Substitutions in an antibody Fv modelled against a Rhizobium response regulator

The target was a Rhizobium response regulator with CheY-like receiver, AAA-type ATPase and DNA-binding domains, possibly represented here by a single domain.

Target sequence (residues unprefixed): MGKLDRNAITILIVDDELSVRMALRAELEDAAMTVIEARNATEALRELEANMNIEAVLSDIRMPGGFDGVALARLVERRWPFVRILLTSGERAVSDRDLPSGTRYIAKPYESRQVVATIRGMVRGYA

Starting Fv (heavy chain H:, light chain L:, each numbered sequentially): VH: QVQLVQSGGGVVQPGRSLKLSCLASGYLSDKDRMNWVKQRPGRGLEWIGRIDLKDDETHYNQDFKDRFTISRDKSKNTLYLQMNSLRPEDTAVYYCARFREVRLDDWGQGTLVTVSS VL: DIQMTQSPSTLSASVGDRVTITCKASENVRNGLSWYQQKPGKAPKLLIYGASNLHTGVPSRFSGSGSGTDFTLTISSLQPDDFATYYCGQVGQYPLTFGQGTKVEVK

Modelled complex:
């Protein structure tokens, strides 16, 4: 793998809990990703508009403020078709048919390596 | 792989309408998006719009939105491009193409539309 | 809309030559850049997606590089089958837009 910064995946993580964001950042940075954080969907959209290097979004489906991860995924899918979206959920009632096209999910609990591998596959494709 | 077989082209007079078809042979995931692309003779490619297979929601390039409509018949596995109020500058080859994940990977063979008096 | 500018417009080359085609986007498209080959009377054929990923079945003499706004398609050793018109197309943002093409023709 090359060491060029422009080959690193830039990922936006969206979660209202600081401890969750800190844990995810540590794992993603250990995997040589560049991490940007948002606390909610409004901040996430602002970051996507301001930072064109973002290639993927990792977001919890449930977020405070009435604007959830599925709604965020729909807005992103309509505007930025290259941005990939991975949603996480503690509720097993989430169905693929309820998710926007091009959005995938991982049920909690998950391993950090699973999240990293899924993001790499979505953004770069599997070798 | 998906094979896309197109039909419905021809010569029409200005002001008339034409409906193009794109038959998909093989499986189309409801996460795929189907697109229409225009190519005028000797010119580059121009995106017309898409239909999302999950919910049949359509999205258009503003240049085509007023006169062109994308639809599909799921039971026939067929995409349609309805072209209204045709003009001479609509003379082109029209392609359907599958957007899968991050790429337009499968293309139909193209359908020639000629708008001429 | 994001304008895609290819250069050169036409390129004369011989079998065995290294061929380089460039594509510049008017705005950052991340790695959302594809390259297509088109022969007369045929549909475009995807060669490269995500700036540098070789599509299935495409010979390894084709490669892509770049990110953001500046992209390059390289054919390391031109073969007779490679005389065609090449297009870049961006999928970083809607509407999808394409370059005007580069015709690679026999010298």
């Amino acid at each position: 793998m090359g060491k060029l910064d422009r080959n690193a995946i830039t990922i936006l993580i969206v979660d209202d809990e600081l401890s969750v964001r800190m844990a995810l950042r540590a794992e993603l940075e250990d995997a040589a990703m560049t991490v940007i954080e948002a606390r909610n969907a409004t901040e996430a959209l602002r970051e996507l508009e301001a930072n064109m290097n973002i290639e993927a979004v990792l977001s919890d489906i449930r977020m405070p403020g009435g604007f959830d991860g599925v709604a965020l995924a729909r807005l992103v899918e309509r505007r930025w078709p290259f941005v990939r979206i991975l949603l996480t959920s503690g509720e097993r009632a989430v169905s693929d048919r309820d998710l926007p096209s091009g959005t995938r999910y991982i049920a909690k609990p998950y391993e950090s390596r699973q999240v990293v591998a899924t993001i790499r596959g979505m953004v770069r494709g599997y070798a | 792989q998906v094979q896309l077989v197109q039909s419905g082209g021809g010569v029409v007079q200005p002001g008339r309408s034409l409906k193009l078809s794109c038959l998909a042979s093989g499986y189309l995931s409801d996460k795929d998006r189907m697109n229409w692309v225009k190519q005028r003779p000797g010119r580059g490619l121009e995106w017309i719009g898409r239909i999302d297979l999950k919910d049949d929601e359509t999205h258009y390039n503003q240049d085509f939105k007023d006169r062109f409509t994308i639809s599909r018949d799921k039971s026939k596995n067929t995409l349609y491009l309805q072209m209204n109020s045709l003009r001479p500058e609509d003379t082109a080859v029209y392609y359907c193409a599958r957007f899968r994940e991050v790429r337009l990977d499968d293309w139909g063979q193209g359908t020639l539309v000629t708008v001429s008096s | 809309d994001i304008q895609m500018t290819q250069s050169p417009s036409t390129l004369s080359a011989s079998v065995g030559d290294r061929v380089t085609i460039t594509c510049k986007a008017s705005e950052n498209v991340r790695n959302g850049l594809s390259w297509y080959q088109q022969k007369p009377g045929k549909a475009p054929k995807l060669l490269i997606y995500g700036a540098s990923n070789l599509h299935t079945g495409v010979p390894s003499r084709f490669s892509g590089s770049g990110s953001g706004t500046d992209f390059t398609l390289t054919i390391s050793s031109l073969q007779p089958d490679d005389f065609a018109t090449y297009y870049c197309g961006q999928v970083g943002q809607y509407p999808l837009t394409f370059g005007q093409g580069t015709k690679v023709e026999v010298k």

Nothing was measured in the laboratory; all structures and effects were computational predictions.

(1) The predicted outcome of H:E101R with L:V91I was a less stable complex than that of the starting design, the first incumbent. The pair reversed a charge in CDR-H3 and enlarged a branched hydrophobic side chain in CDR-L3. Neither Fv could be placed reliably on the target, so no contacts could account for the difference.

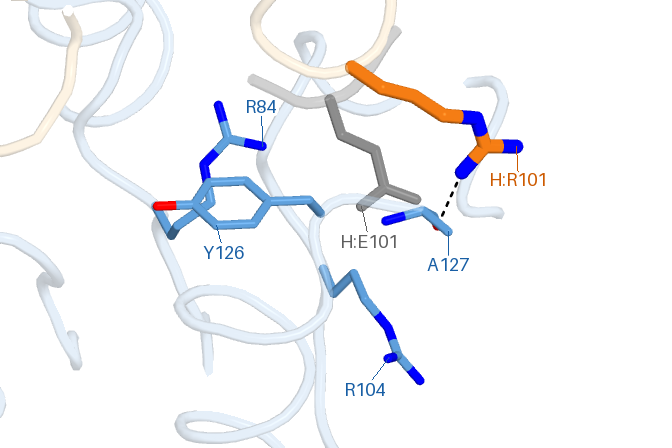
H:E101R near target R84, R104, Y126 and A127, with the old side chain in gray, the new one in orange and target residues in blue. These views use one predicted model apiece and draw its polar contacts as dashes; the description keeps to bonds found in a majority of the models.

(2) When it came to L:R30Y, L:N53Q and L:Y94M, predicted binding got worse. Together they exchanged a CDR-L1 cation for an aromatic ring, lengthened a CDR-L2 amide and replaced a CDR-L3 ring with a flexible chain. The binding mode remained uncertain, and their effects could not be separated.

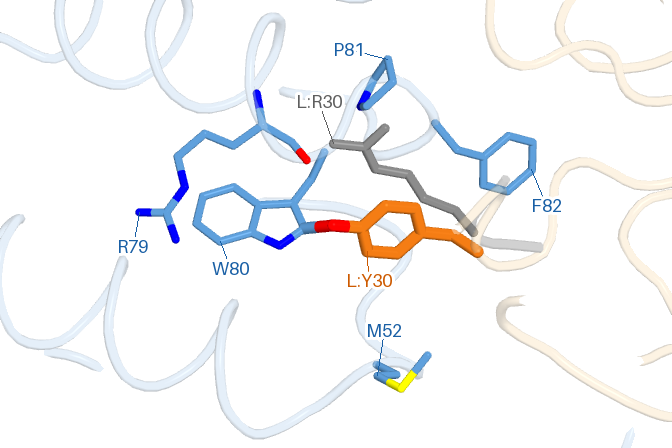
L:R30Y near target M52 and R79 to F82, with the old binder laid onto the new pose.

(3) Carrying L:G50R, the Fv was predicted to be a weaker binder than the incumbent. A long, positively charged side chain appeared in CDR-L2 where there had been none, but no dependable pose emerged to explain the result.

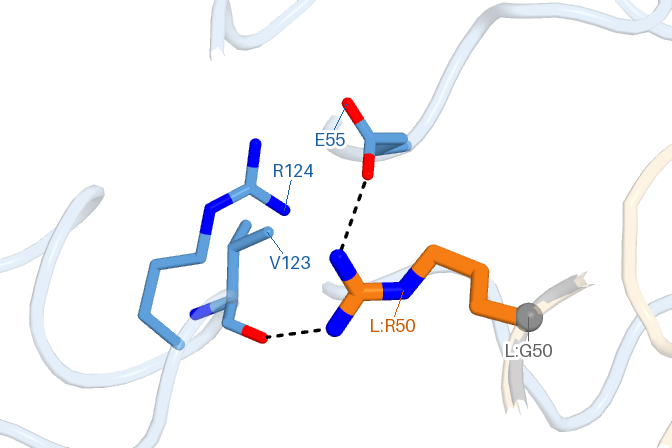
L:G50R near target E55, V123 and R124, with the old binder superimposed on the new pose.

(4) The model suggested that L:R30Y with L:L96F left affinity lower than before. Both introduced aromatic rings, in CDR-L1 and CDR-L3 respectively, and the Fv still lacked a settled position. Both mutants containing L:R30Y had fared worse, although neither tested it alone.

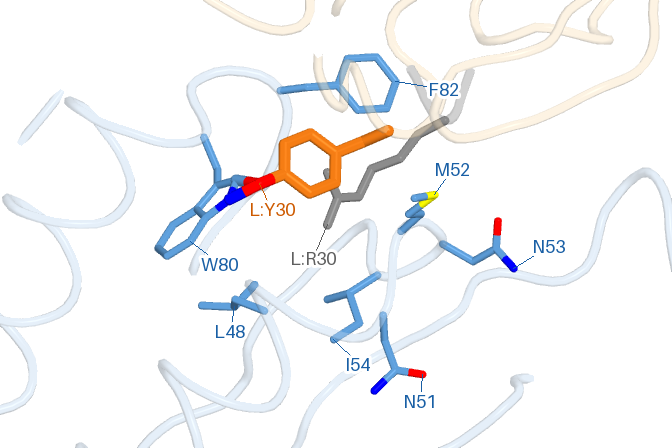
L:R30Y beside target L48, M52, I54, W80 and F82.

(5) According to the prediction, the L:Y94F mutant bound worse than the incumbent. It kept the CDR-L3 ring and lost only the hydroxyl. That group may have been useful, but without a trustworthy pose no partner could be assigned to it.

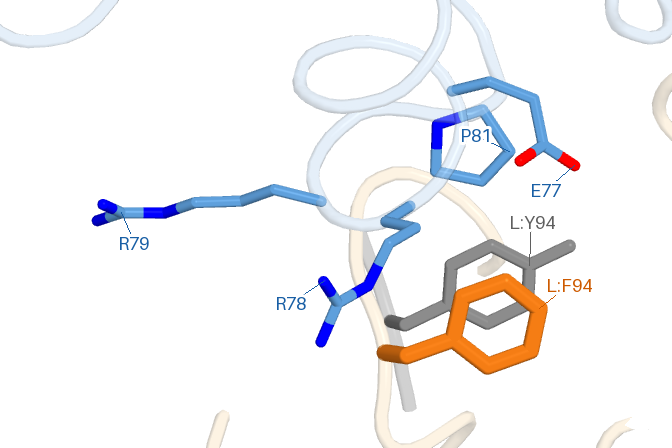
L:Y94F beside target E77, R78, R79 and P81.

(6) The computed outcome of H:K54L was a destabilized complex. Leucine replaced a flexible, positively charged CDR-H2 side chain with a shorter hydrophobic one that could not form salt bridges. The placement was again too uncertain to show whether this mattered.

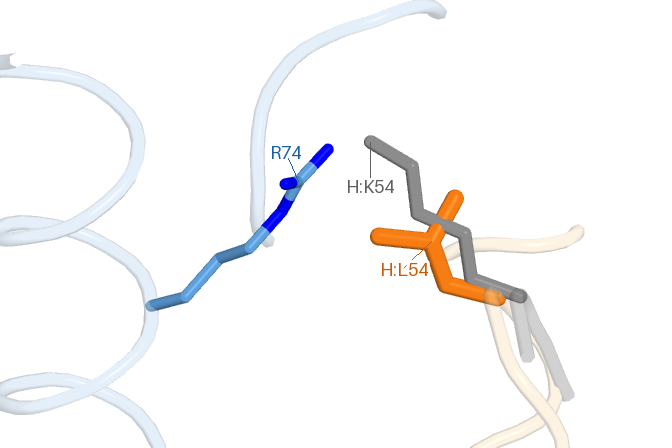
H:K54L near target R74, with the old binder laid onto the new pose.

(7) With H:E101R on its own, predicted binding got worse. The CDR-H3 charge reversal was thus unfavorable without the L:V91I that had accompanied it in mutant 1. No interface was resolved, and the starting design remained the incumbent.

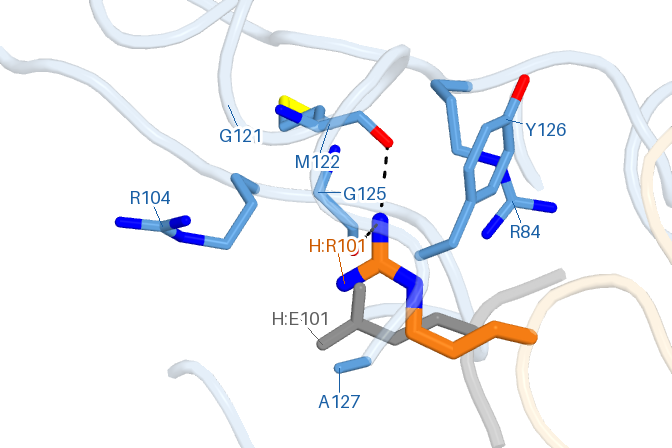
H:E101R near target R84, R104, M122, Y126 and A127.

(8) Carrying H:D55Y and L:V91I, the Fv was predicted to be a stronger binder than the incumbent, and replaced it. A credible pose appeared for the first time. In CDR-L3, L:I91 packed against F82, an exposed hydrophobic residue in a target loop, while H:Y55 in CDR-H2 grazed D98, L99 and P100. The larger isoleucine plausibly suited the phenyl ring, and removing an aspartate may have eased repulsion from D98. Neither substitution was tested alone, so the credit could not be divided.

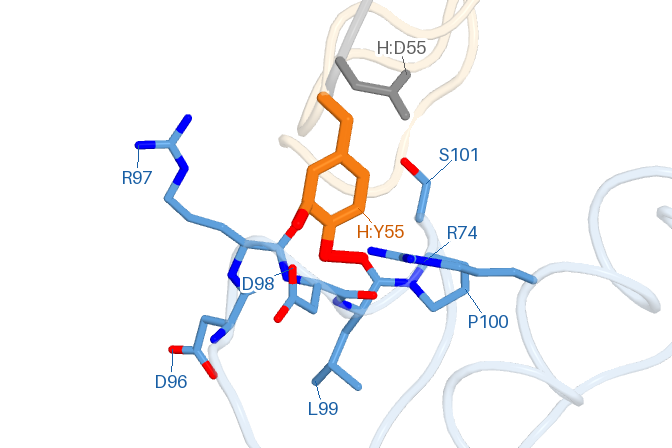
H:D55Y beside target R74 and D96 to S101.

(9) The model suggested that H:D30T left affinity higher than before, and it was carried forward. The CDR-H1 aspartate had made no persistent contact, and threonine only brushed R97. The clearer changes lay nearby: H:K31 gained a hydrogen bond to the backbone of T103, and H:K54 formed a salt bridge with D98. Removing a negative charge close to the acidic D96 and D98 may have let these lysines settle against the target.

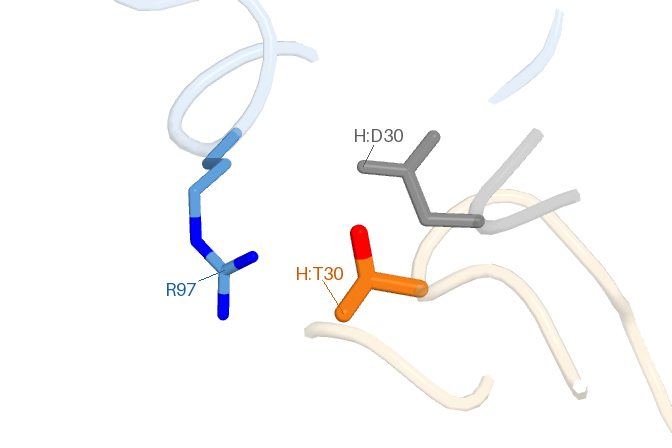
H:D30T beside target R97.

(10) According to the prediction, the mutant combining H:F99W and L:G50R bound far worse than the incumbent. H:F99 in CDR-H3 had rested against P81, whereas L:G50 had no regular partner. After the substitutions the pose was no longer reliable. Tryptophan may have been too bulky for the space against the proline, but the arginine could also have contributed.

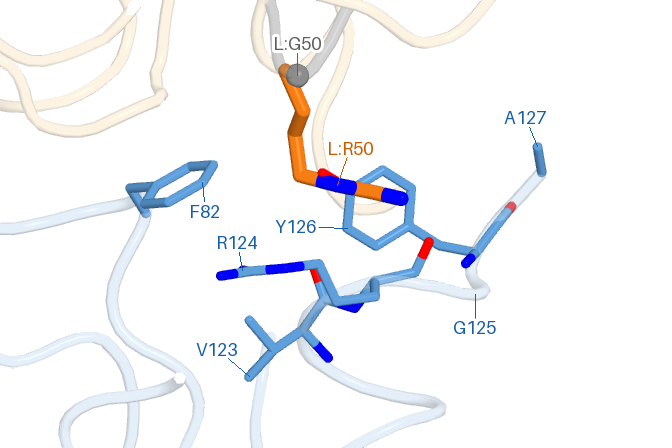
L:G50R near target F82 and V123 to A127, with the mutant laid onto the earlier design's pose.

(11) The predicted outcome of H:R103L, L:G50R and L:Q93K was a more stable complex, and all three entered the incumbent. H:L103 in CDR-H3 packed against the C-terminal A127, where arginine had found no lasting contact. L:R50 lay against F82 and hydrogen-bonded to the backbone of M122, V123 and G125, at the end of the target's last helix. Exposed carbonyls at a helix end suit arginine, which may have offset its proximity to the like-charged R84. L:K93 in CDR-L3 kept the glutamine's faint contacts with M52, R79, W80 and P81. Elsewhere, H:E101 gained a salt bridge with R84, and the backbone of H:K31 lost a hydrogen bond to S101.

No single substitution could be credited. Since L:G50R had also been present in the weaker mutants 3 and 10, its value appeared to depend on context, and its accommodation here made H:F99W the likelier problem in mutant 10.

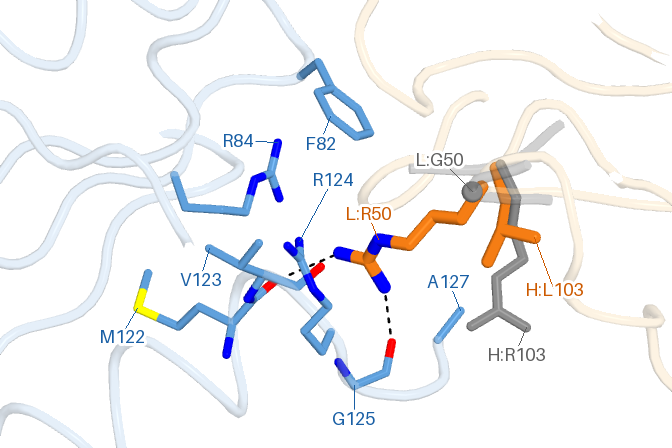
L:G50R and H:R103L with target F82, R84, M122 to G125 and A127.

(12) When it came to L:I91P, predicted binding got far worse. Isoleucine had packed against F82, and with proline the Fv lost its defined position. Proline has less reach, lacks a backbone amide hydrogen and restricts loop geometry, so it probably disturbed the contact, the shape of CDR-L3, or both.

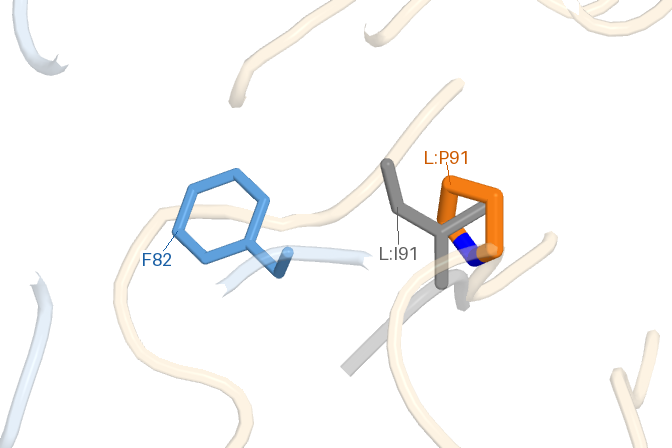
L:I91P near target F82, with the mutant superimposed on the earlier design's pose.

(13) Carrying H:R100N, H:E101F and L:K93R, the Fv was predicted to be a far weaker binder than the incumbent. H:E101 had formed salt bridges with R84 and R104, which phenylalanine could not replace. H:R100 had made no consistent contact, and L:K93 had only skimmed M52 and R79 to P81. The mutant had no dependable pose. Loss of the acid was a plausible cause, but was confounded with the other two substitutions.

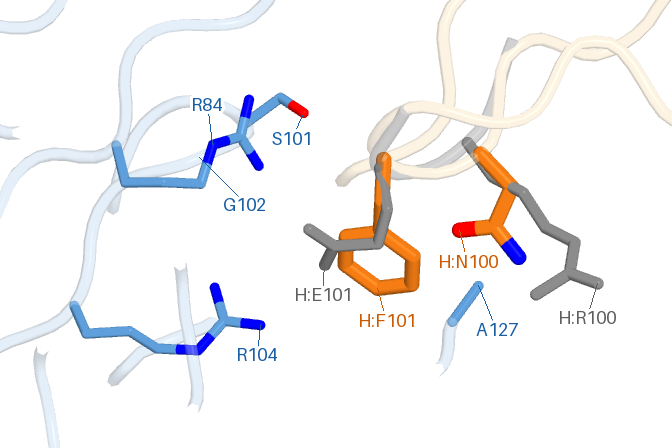
H:E101F and H:R100N near target R84, S101, R104 and A127, with the mutant laid onto the earlier design's pose.

(14) The model suggested that H:R100N alone left affinity far lower than before. The pose became unreliable even though this arginine had no stable partner on the target, so direct contacts did not explain the result. H:R100 may have supported the conformation of CDR-H3. Because this substitution sufficed for a large decline, mutant 13 could not establish the importance of H:E101.

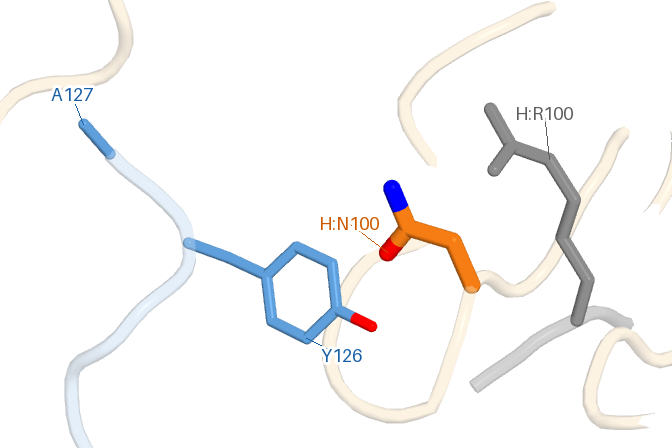
H:R100N near target Y126 and A127.

(15) According to the prediction, the L:N28A mutant bound better than the incumbent, and it was retained. The CDR-L1 asparagine had packed against M52 and hydrogen-bonded to target N53, whereas alanine touched both only lightly. These reduced contacts did not explain the gain. An exposed hydrogen bond may be worth little when water competes for it, and the smaller residue may have let the loop sit more comfortably.

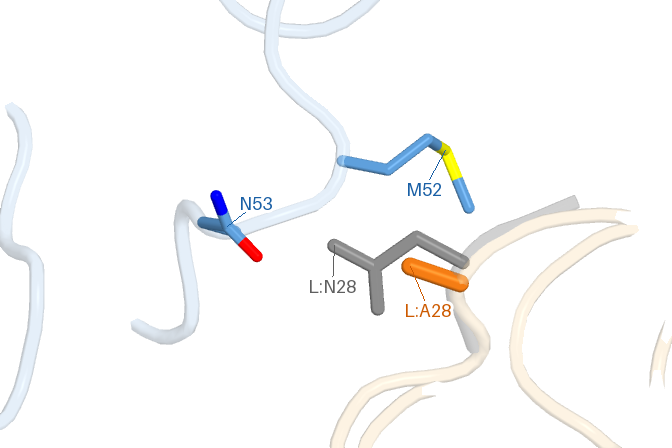
L:N28A beside target M52 and N53.

(16) The computed outcome of L:G92N was an essentially unchanged complex, and the incumbent stood. The CDR-L3 asparagine kept the glycine's marginal contacts with M52, W80, P81 and F82 and also grazed R79. L:A28 gained packing against M52, while hydrogen bonds formed between L:R30 and the target's L48 backbone and between the H:K31 backbone and S101. Meanwhile, H:L103 and L:Y49 lost their packing against A127, and L:R30 lost its packing against E55. The gains and losses apparently cancelled.

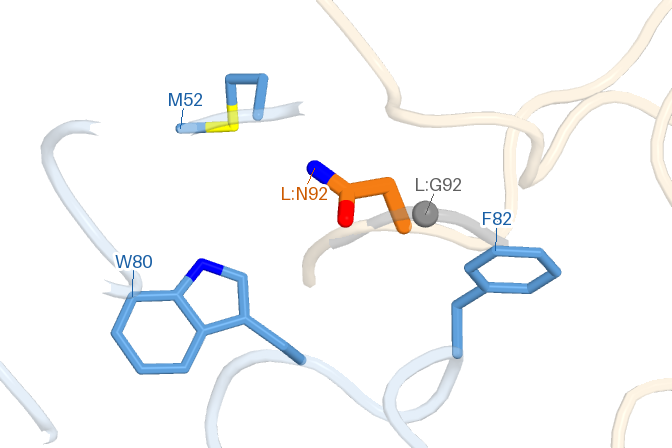
L:G92N beside target M52, W80 and F82.

The best design overall was mutant 15, which carried H:D30T, H:D55Y, H:R103L, L:N28A, L:G50R, L:V91I and L:Q93K. It was predicted to bind far better than the starting Fv, through a confidently modelled interface.

Final Fv: VH: QVQLVQSGGGVVQPGRSLKLSCLASGYLSTKDRMNWVKQRPGRGLEWIGRIDLKYDETHYNQDFKDRFTISRDKSKNTLYLQMNSLRPEDTAVYYCARFREVLLDDWGQGTLVTVSS VL: DIQMTQSPSTLSASVGDRVTITCKASEAVRNGLSWYQQKPGKAPKLLIYRASNLHTGVPSRFSGSGSGTDFTLTISSLQPDDFATYYCGQIGKYPLTFGQGTKVEVK

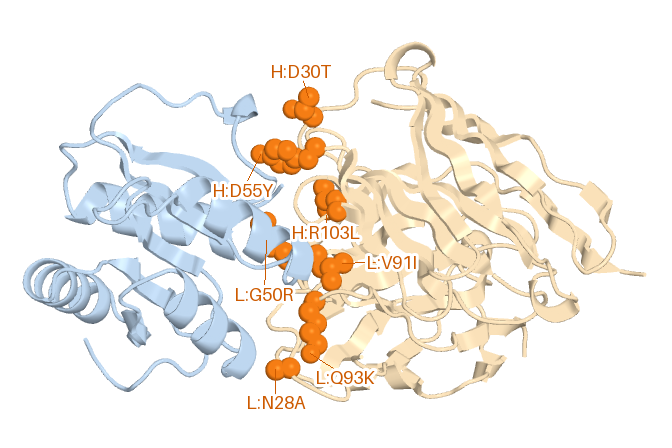
The whole final complex, with the target in pale blue, the binder in pale orange and side chains that differ from the start as orange spheres.

The predictions favored close packing around the target's W80 to F82 loop. F82 was enclosed by L:I91, H:V102, L:R30, L:N31 and L:R50, while the aromatic H:F99 and L:Y94 lay against P81, and L:K93 against W80 and M52. At the C-terminus, the favored design placed H:L103 and L:Y49 against A127 and L:N53 against Y126. Arginines served as donors to exposed backbone, L:R50 at M122 and G125 and L:R30 at M52 and I54.

Around this core, the predictions favored complementary charges. The basic H:K31 and H:K54 paired with D96 and D98, and H:R33 and H:R50 with E77. The acidic H:E57 paired with R74 and R78, and H:E101 with R84. Uncharged residues were preferred to aspartate at H:30 and possibly at H:55, where tyrosine finally packed against R74. Alanine was preferred to asparagine at L:28, and enlarging L:G92 to asparagine brought no net benefit.

The predictions argued most clearly against proline at L:91 and asparagine in place of H:R100, despite that arginine's lack of steady target contact. Tryptophan at H:99 was suspect but never isolated. H:E101R, H:K54L, L:Y94F and the combinations containing L:R30Y were disfavored only before a reliable pose existed, although each would remove a side chain that engaged the target in the final model.